User: A lysine juts from a loop of my target, a DUF1653 domain-containing protein from Microbacteriaceae. How does this antibody Fv meet it?

Target: MPGRYRHFKGGEYEVVLVARDVETEEPVVVYQALYGEQGHWVRSLAEFTAHVSRDGYEGPRFVRHG

Starting design: VH: QVQLVQSGAEVKKPGSSVKVSCKASGGIGPNDSISWVRQAPGQGLEYLGWIALFFGITKYNEKFKGRVTITADKSTSTAYMELSSLRSEDTAVYYCAREIDHSPDDNFDLYWGQGTMVTVSS VL: DVVMTQSPLSLPVTLGQPASISCRSSQSLLTKRGNNNLYWFQQRPGQSPRRLIYKASNRESGVPDRFSGSGSGTDFTLKISRVEAEDVGVYYCMQDLHSPATFGQGTKLEIK

Predicted starting complex, target first:
Amino acid sequence: MPGRYRHFKGGEYEVVLVARDVETEEPVVVYQALYGEQGHWVRSLAEFTAHVSRDGYEGPRFVRHG
Amino acid sequence: QVQLVQSGAEVKKPGSSVKVSCKASGGIGPNDSISWVRQAPGQGLEYLGWIALFFGITKYNEKFKGRVTITADKSTSTAYMELSSLRSEDTAVYYCAREIDHSPDDNFDLYWGQGTMVTVSS
Amino acid sequence: DVVMTQSPLSLPVTLGQPASISCRSSQSLLTKRGNNNLYWFQQRPGQSPRRLIYKASNRESGVPDRFSGSGSGTDFTLKISRVEAEDVGVYYCMQDLHSPATFGQGTKLEIK
Repeated sequence: MPGRYRHFKGGEYEVVLVARDVETEEPVVVYQALYGEQGHWVRSLAEFTAHVSRDGYEGPRFVRHG
Repeated sequence: QVQLVQSGAEVKKPGSSVKVSCKASGGIGPNDSISWVRQAPGQGLEYLGWIALFFGITKYNEKFKGRVTITADKSTSTAYMELSSLRSEDTAVYYCAREIDHSPDDNFDLYWGQGTMVTVSS
Repeated sequence: DVVMTQSPLSLPVTLGQPASISCRSSQSLLTKRGNNNLYWFQQRPGQSPRRLIYKASNRESGVPDRFSGSGSGTDFTLKISRVEAEDVGVYYCMQDLHSPATFGQGTKLEIK
């Protein structure tokens, strides 16, 4: 699932890879902000791919584009 | 430890502007936002808008379009809400609230500032 | 805007007795995923609001289990099984499915 994504509140990111947490064995997404200092962040795959219904938006927390 | 500290109370004349600050402490995530809510004396809560703290995107309650401006200074982790063309009905306690988007379900953590009383009197 | 209507607006309760607060929305808060974007907040005298219940029925961390939420669609209820002195304050329902987020008028809970 690497590629370009947009958070539903507007930030843009590049997903670099998906790894596994050695303690929980759950998948985690490594992604980079495409704004500011362009830092790298980690979030569980479940959180990254979650569905959000808020404030007139209903869809993926992060939308693939590109 | 997450804390939000707001600027002090203000007394304003009709037609002027007020700018309230909200300083966030603790770790700041890439998708955190600051929302602004107000409460007129003896009344309920009213939503003003929000800002994505790290990337500066805003959304406003259309009721306040043109009078409210929400900004942020990422270097100090501070959000600001400015309300212009003040009227007596703008007298309220103004709260900031920080939303932290890190839940695997459709939820978020929520933390409130202490409130800032803004009094508009002729 | 979605109108949130609470009842009662004033709720005097004897210590140790149950309390129930109703909230009705002018539009459905039920999502395609089966969740309801309805929240309950408590505001104690002189304090900032505190979220008690999220997504209609989920208790926030640190909220006593005497608080419970229920309902779906347009009709929701907050229940307190045994009211304690610290529960005095104003309770608000809020929706954030439809823009803008809107709150109910509040229910003032007082000890008789």

Advisor: Numbering sequentially along each chain, that is target K9, met by heavy-chain S33, W50, F55 and E99. The light chain lies along target H51 to E58. All structures and outcomes here are computed predictions, plausible but unverified by measurement.

User: How is predicted binding affected by light-chain T to R at position 31?

Advisor: Negatively, so the starting design stays. In CDR-L1, T31 rests against target S53. The arginine cannot be placed with confidence, so contacts don't explain the loss.

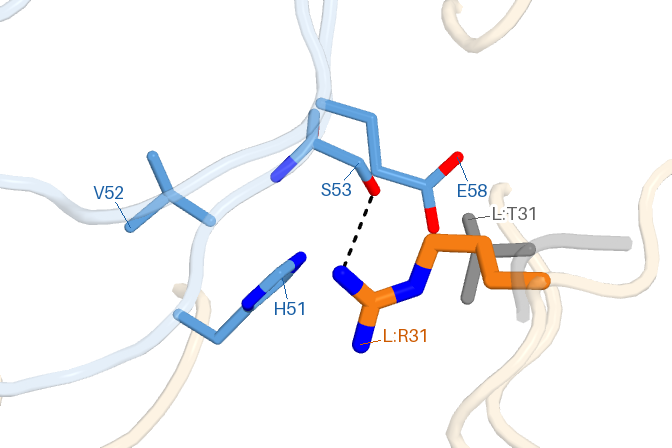
Light-chain T to R at position 31 near target S53 and E58, with the old side chain gray, the new one orange and target residues blue. The close-ups each come from a single predicted structure, whose polar contacts are dashed; the text counts only contacts that most of the models share.

User: Is the variant with heavy-chain F to M at position 54 and H to G at position 102 predicted to bind more strongly?

Advisor: Yes, it appears to, and both mutations carry forward. In CDR-H2, M54 only grazes target Y35, where phenylalanine packed. In CDR-H3, position 102 makes little contact either way. Heavy-chain N31 gains hydrogen bonds to target H7 and K9, so the benefit may be indirect.

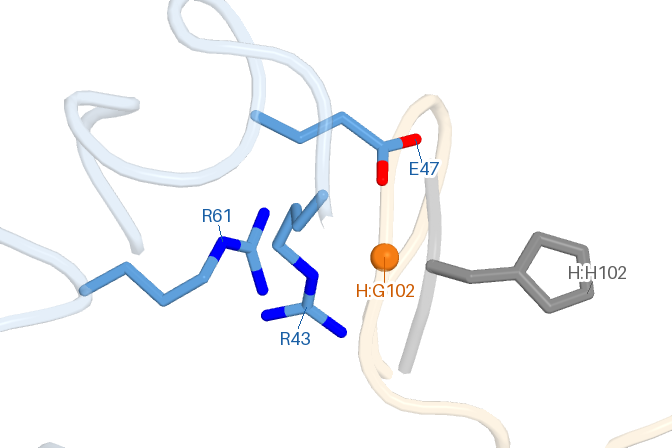
Heavy-chain H to G at position 102, with target R43, E47 and R61.

User: Do heavy-chain N to D at position 31, A to V at position 52 and D to W at position 101 leave affinity intact?

Advisor: Predicted affinity actually increases, making this the best design so far. In CDR-H1, D31 keeps the hydrogen bonds to target H7 and K9, loses target Y13 and adds a salt bridge to target R43. Heavy-chain V52 reaches target K9, where alanine had no steady contact. Heavy-chain W101 trades salt bridges with target R43 and R61 for packing against target F8, V52, R54 and R61. Its broad ring plausibly suits those nonpolar groups and arginine stems, though no mutation can be credited alone.

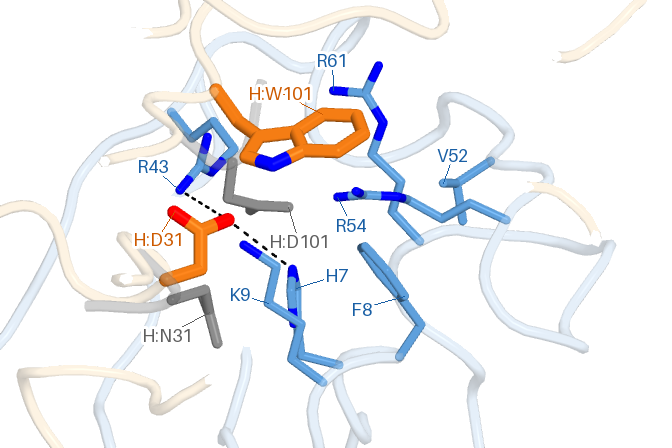
Heavy-chain D to W at position 101 and N to D at position 31, with target H7, F8, R43, V52, R54 and R61.

User: Describe the change in predicted affinity from heavy-chain V to W at position 52 with F to L at position 55.

Advisor: Predicted affinity falls, and neither is kept. The tryptophan spreads beyond target K9 onto H7, G10, G11 and Y13, while leucine retains only target Y35 among phenylalanine's partners. The larger ring may crowd the turn around target K9.

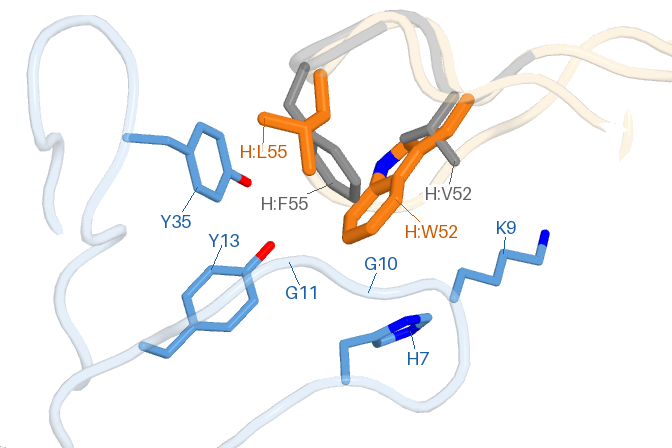
Heavy-chain V to W at position 52 and F to L at position 55, with target K9, G10, G11 and Y35.

User: Are heavy-chain F to P at position 55 and light-chain D to Y at position 96 likely to make the binder stickier?

Advisor: No, it is predicted to be less sticky, so both are dropped. Proline touches target Y35 but leaves K9, G10 and G11. In CDR-L3, tyrosine lies against target R54 and D55 but cannot replace aspartate's salt bridge to R54. Either loss could matter.

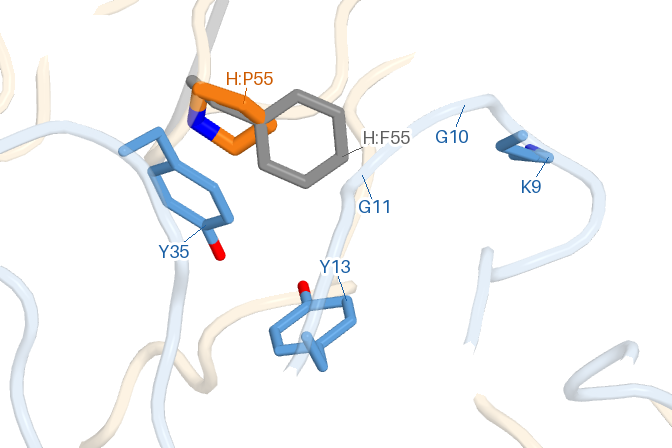
Heavy-chain F to P at position 55, with target K9, G10, G11 and Y35.

User: What is the expected affinity change for light-chain R to K at position 33 with S to I at position 99?

Advisor: None to speak of, so neither is adopted. Lysine sits against target H51 as arginine did. Isoleucine still touches target D55 but lacks serine's hydrogen bond, and heavy-chain K59 loses its salt bridge there too. Those polar contacts may be dispensable.

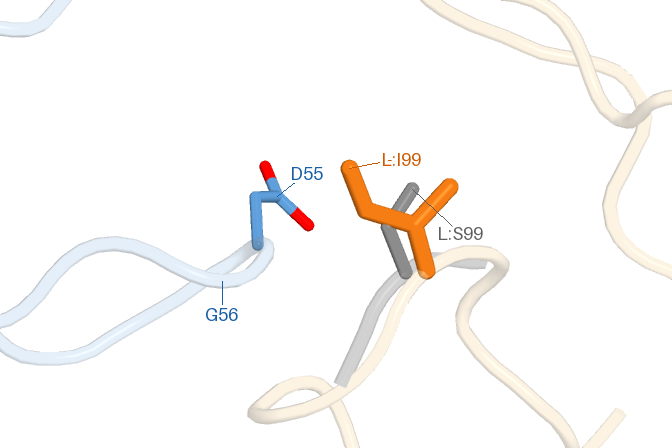
Light-chain S to I at position 99, with target D55 and G56.

User: How is modelled binding affected by heavy-chain D to W at position 31?

Advisor: Very negatively, so D31 stays. Tryptophan contacts target H7, K9, Y13 and F62 but forfeits the hydrogen bonds to H7 and K9 and the salt bridge to target R43. This spot seems to prefer a small polar partner.

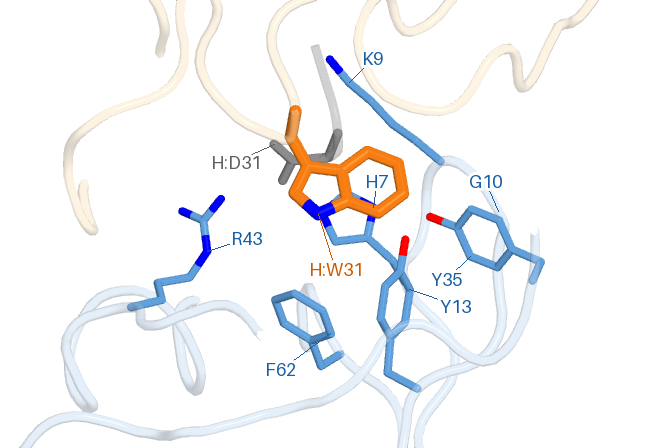
Heavy-chain D to W at position 31, with target H7, K9, Y13, R43 and F62.

User: Is the variant with heavy-chain E to D at position 99 and light-chain L to H at position 97 predicted to bind more strongly?

Advisor: No, it appears to bind far more weakly and is discarded. The shorter acid still pairs with target R54 and adds target K9. Histidine, however, loses leucine's packing against target S53 and E58 and its backbone hydrogen bond to target D55. Heavy-chain W101 also leaves target R54. Lost fit may outweigh the added charge pair.

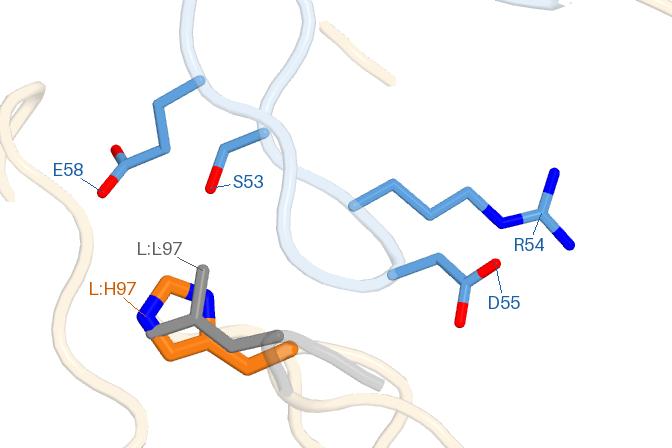
Light-chain L to H at position 97, with target S53, D55 and E58.

User: Do heavy-chain S to G at position 103 and D to G at position 106 leave affinity intact?

Advisor: No, predicted affinity drops, and both are set aside. Position 103 loses its backbone hydrogen bond to target E47, and position 106 gives up its hold on target V52 and S53. Heavy-chain P104 and D105 also release target R61, perhaps because the glycines loosen CDR-H3.

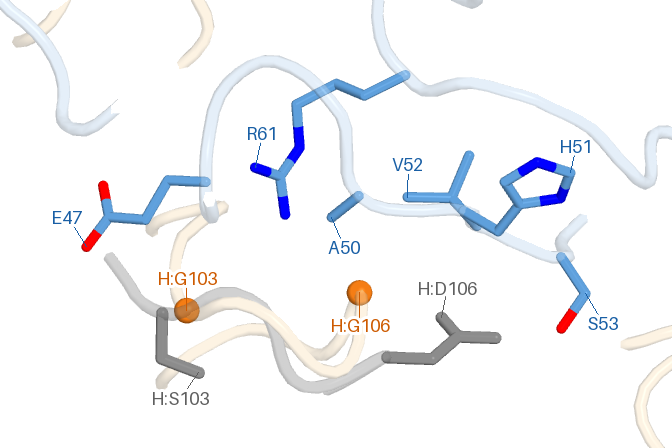
Heavy-chain S to G at position 103 and D to G at position 106, with target E47, V52, S53 and R61.

User: Describe the change in predicted affinity from heavy-chain P to N at position 30 with light-chain R to L at position 33.

Advisor: Predicted affinity falls sharply, so neither is kept. Asparagine keeps proline's contact with target W41 and adds Y13, and leucine still meets target H51, so local contacts explain little. Backbone hydrogen bonds to target K9 and R61 vanish elsewhere. Proline's rigidity may help shape CDR-H1, but this step doesn't isolate it.

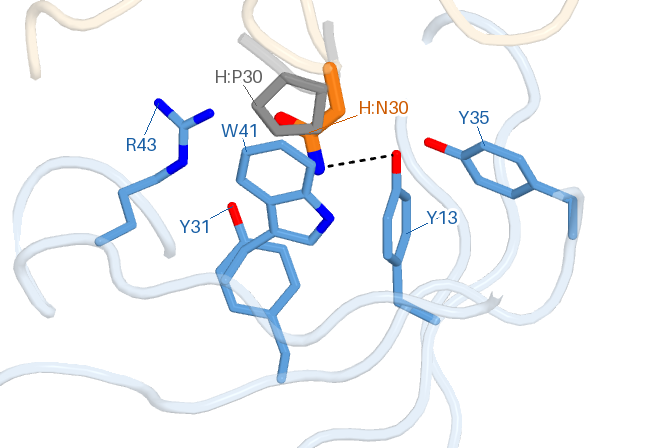
Heavy-chain P to N at position 30, with target Y13, Y35 and W41.

User: Are heavy-chain V to E at position 52 and D to W at position 106 likely to make the binder stickier?

Advisor: No, it is predicted to be much less sticky, and both are dropped. Glutamate touches target K9 as valine did, forming no salt bridge, while heavy-chain D31 and S33 lose their hydrogen bonds to that lysine. Tryptophan moves onto target A50, abandoning V52 and S53. Both patches seem disturbed.

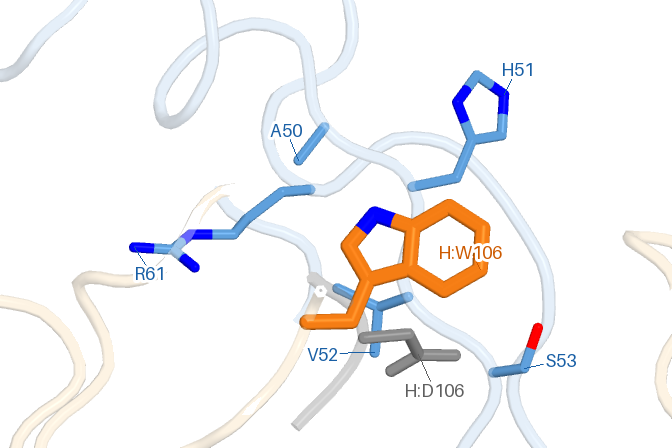
Heavy-chain D to W at position 106, with target A50, V52 and S53.

User: What is the expected affinity change for heavy-chain I to K at position 28?

Advisor: Essentially none, so I28 remains. Either side chain only brushes target W41, which suggests this CDR-H1 position is peripheral.

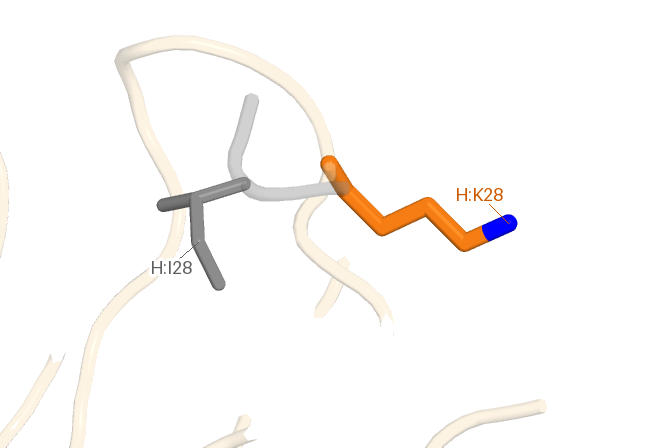
Heavy-chain I to K at position 28, with no target residue close enough to draw.

User: How is predicted binding affected by heavy-chain F to S at position 55?

Advisor: Positively, and the mutation joins the best design so far. Serine keeps contact with target Y35 while withdrawing from K9, G10 and G11, and heavy-chain E99 gains a salt bridge to target K9. Removing the ring may let the lysine settle, but that bridge also appears in losing variants, so it is an incomplete explanation. Leucine and proline here came with other mutations, leaving their own effects unknown.

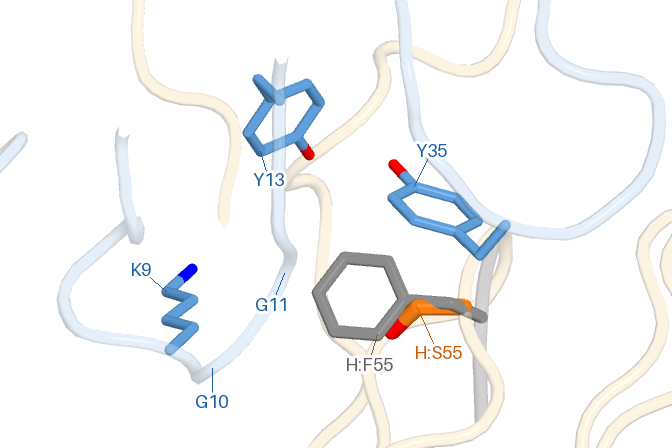
Heavy-chain F to S at position 55, with target K9, G10, G11 and Y35.

User: Is the variant with light-chain D to Y at position 96 alone predicted to bind more strongly?

Advisor: No, it appears to bind more weakly, so D96 stays. Tyrosine again replaces the salt bridge to target R54 with packing and a hydrogen bond to target D55. Heavy-chain W101 also slips off target F8 and V52. With the mutation isolated, a small acid looks better suited to target R54.

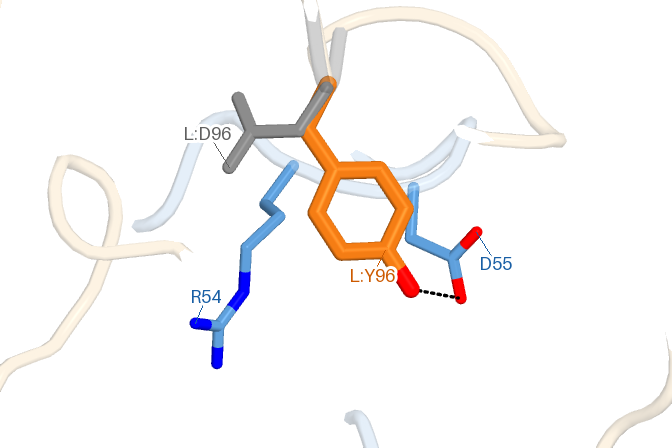
Light-chain D to Y at position 96, with target R54 and D55.

User: Do heavy-chain S to K at position 103 and light-chain K to R at position 32 leave affinity intact?

Advisor: Yes, predicted affinity is intact, though without a gain neither is adopted. Heavy-chain K103 keeps the backbone hydrogen bond to target R61 but loses that to E47. Light-chain R32 preserves the contacts with target E58 and adds a hydrogen bond. Both positions bond through their backbones, which may explain the tolerance.

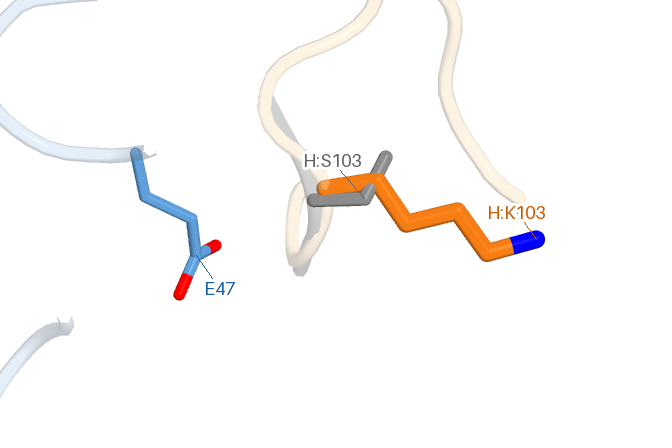
Heavy-chain S to K at position 103, with target E47.

User: Describe the change in predicted affinity from heavy-chain G to H at position 102 and D to Y at position 106, plus light-chain L to R at position 97.

Advisor: Predicted affinity falls, and none is kept. Histidine loses the backbone hydrogen bond that glycine now makes to target E47. Tyrosine lets go of target V52 and S53, and arginine loses leucine's packing and its backbone pairing with target D55 and G56. These larger residues merely skim the surface, suggesting poor fit.

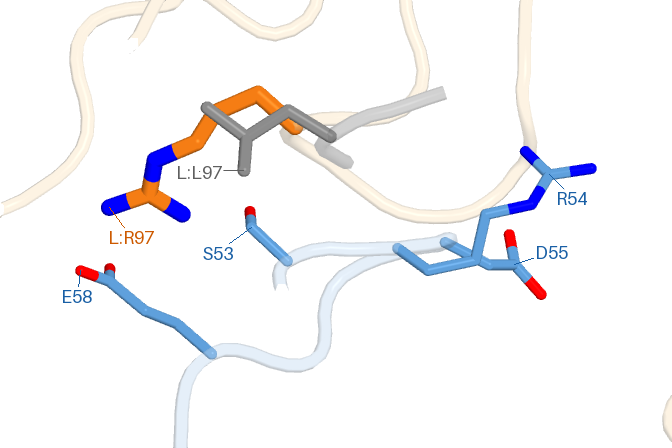
Light-chain L to R at position 97, with target S53, D55 and E58.

User: Are heavy-chain G to R at position 102 and D to N at position 106 likely to make the binder stickier?

Advisor: No, predicted binding is about unchanged, so neither carries forward. Arginine loses the bond to target E47 and sits near the like-charged target R43. Asparagine still lies against target V52 and hydrogen-bonds to S53, so size and polarity may matter more than charge at position 106.

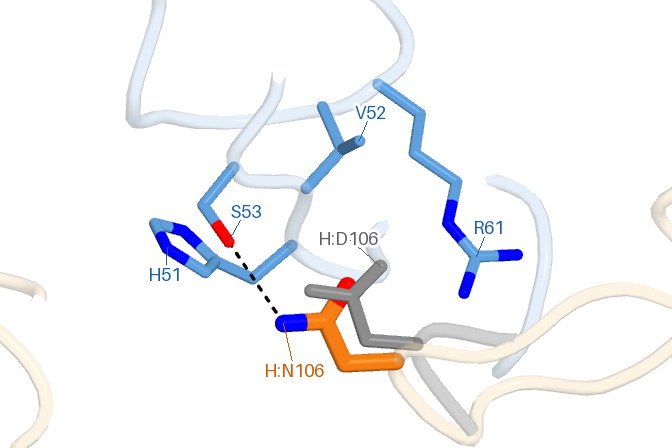
Heavy-chain D to N at position 106, with target V52 and S53.

User: Which design ranks highest overall?

Advisor: The one carrying heavy-chain D31, V52, M54, S55, W101 and G102, with the light chain unchanged. It is predicted to bind far better than the start, with a confidently modelled interface.

Final design: VH: QVQLVQSGAEVKKPGSSVKVSCKASGGIGPDDSISWVRQAPGQGLEYLGWIVLMSGITKYNEKFKGRVTITADKSTSTAYMELSSLRSEDTAVYYCAREIWGSPDDNFDLYWGQGTMVTVSS VL: DVVMTQSPLSLPVTLGQPASISCRSSQSLLTKRGNNNLYWFQQRPGQSPRRLIYKASNRESGVPDRFSGSGSGTDFTLKISRVEAEDVGVYYCMQDLHSPATFGQGTKLEIK

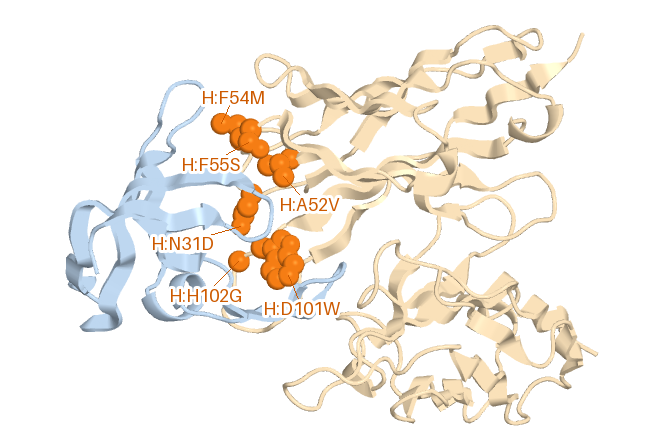
The whole final complex, with the target pale blue, the binder pale orange and side chains that differ from the start as orange spheres.

User: What does this target want from a binder?

Advisor: The predictions favor acids facing its basic residues: heavy-chain D31 at target R43, heavy-chain E99 at target K9 and R54, and light-chain D96 at target R54. Around the target K9 turn, they favor serine over phenylalanine at heavy-chain position 55.

Less certainly, since these come from combined mutations, they favor rigid heavy-chain P30, compact heavy-chain V52, aromatic heavy-chain W101 over target F8 and V52, and a small polar residue at heavy-chain position 106. Light-chain L97 supplies packing and backbone pairing along target S53 to E58, while the CDR-H3 backbone holds target E47 and R61.

They argue against bulky rings at heavy-chain position 31 and light-chain position 96, probably also at heavy-chain positions 52 and 106, and against arginine at light-chain position 31. Extra packing does not appear to repay the loss of a well-placed polar side chain at heavy-chain 31 or light-chain 96.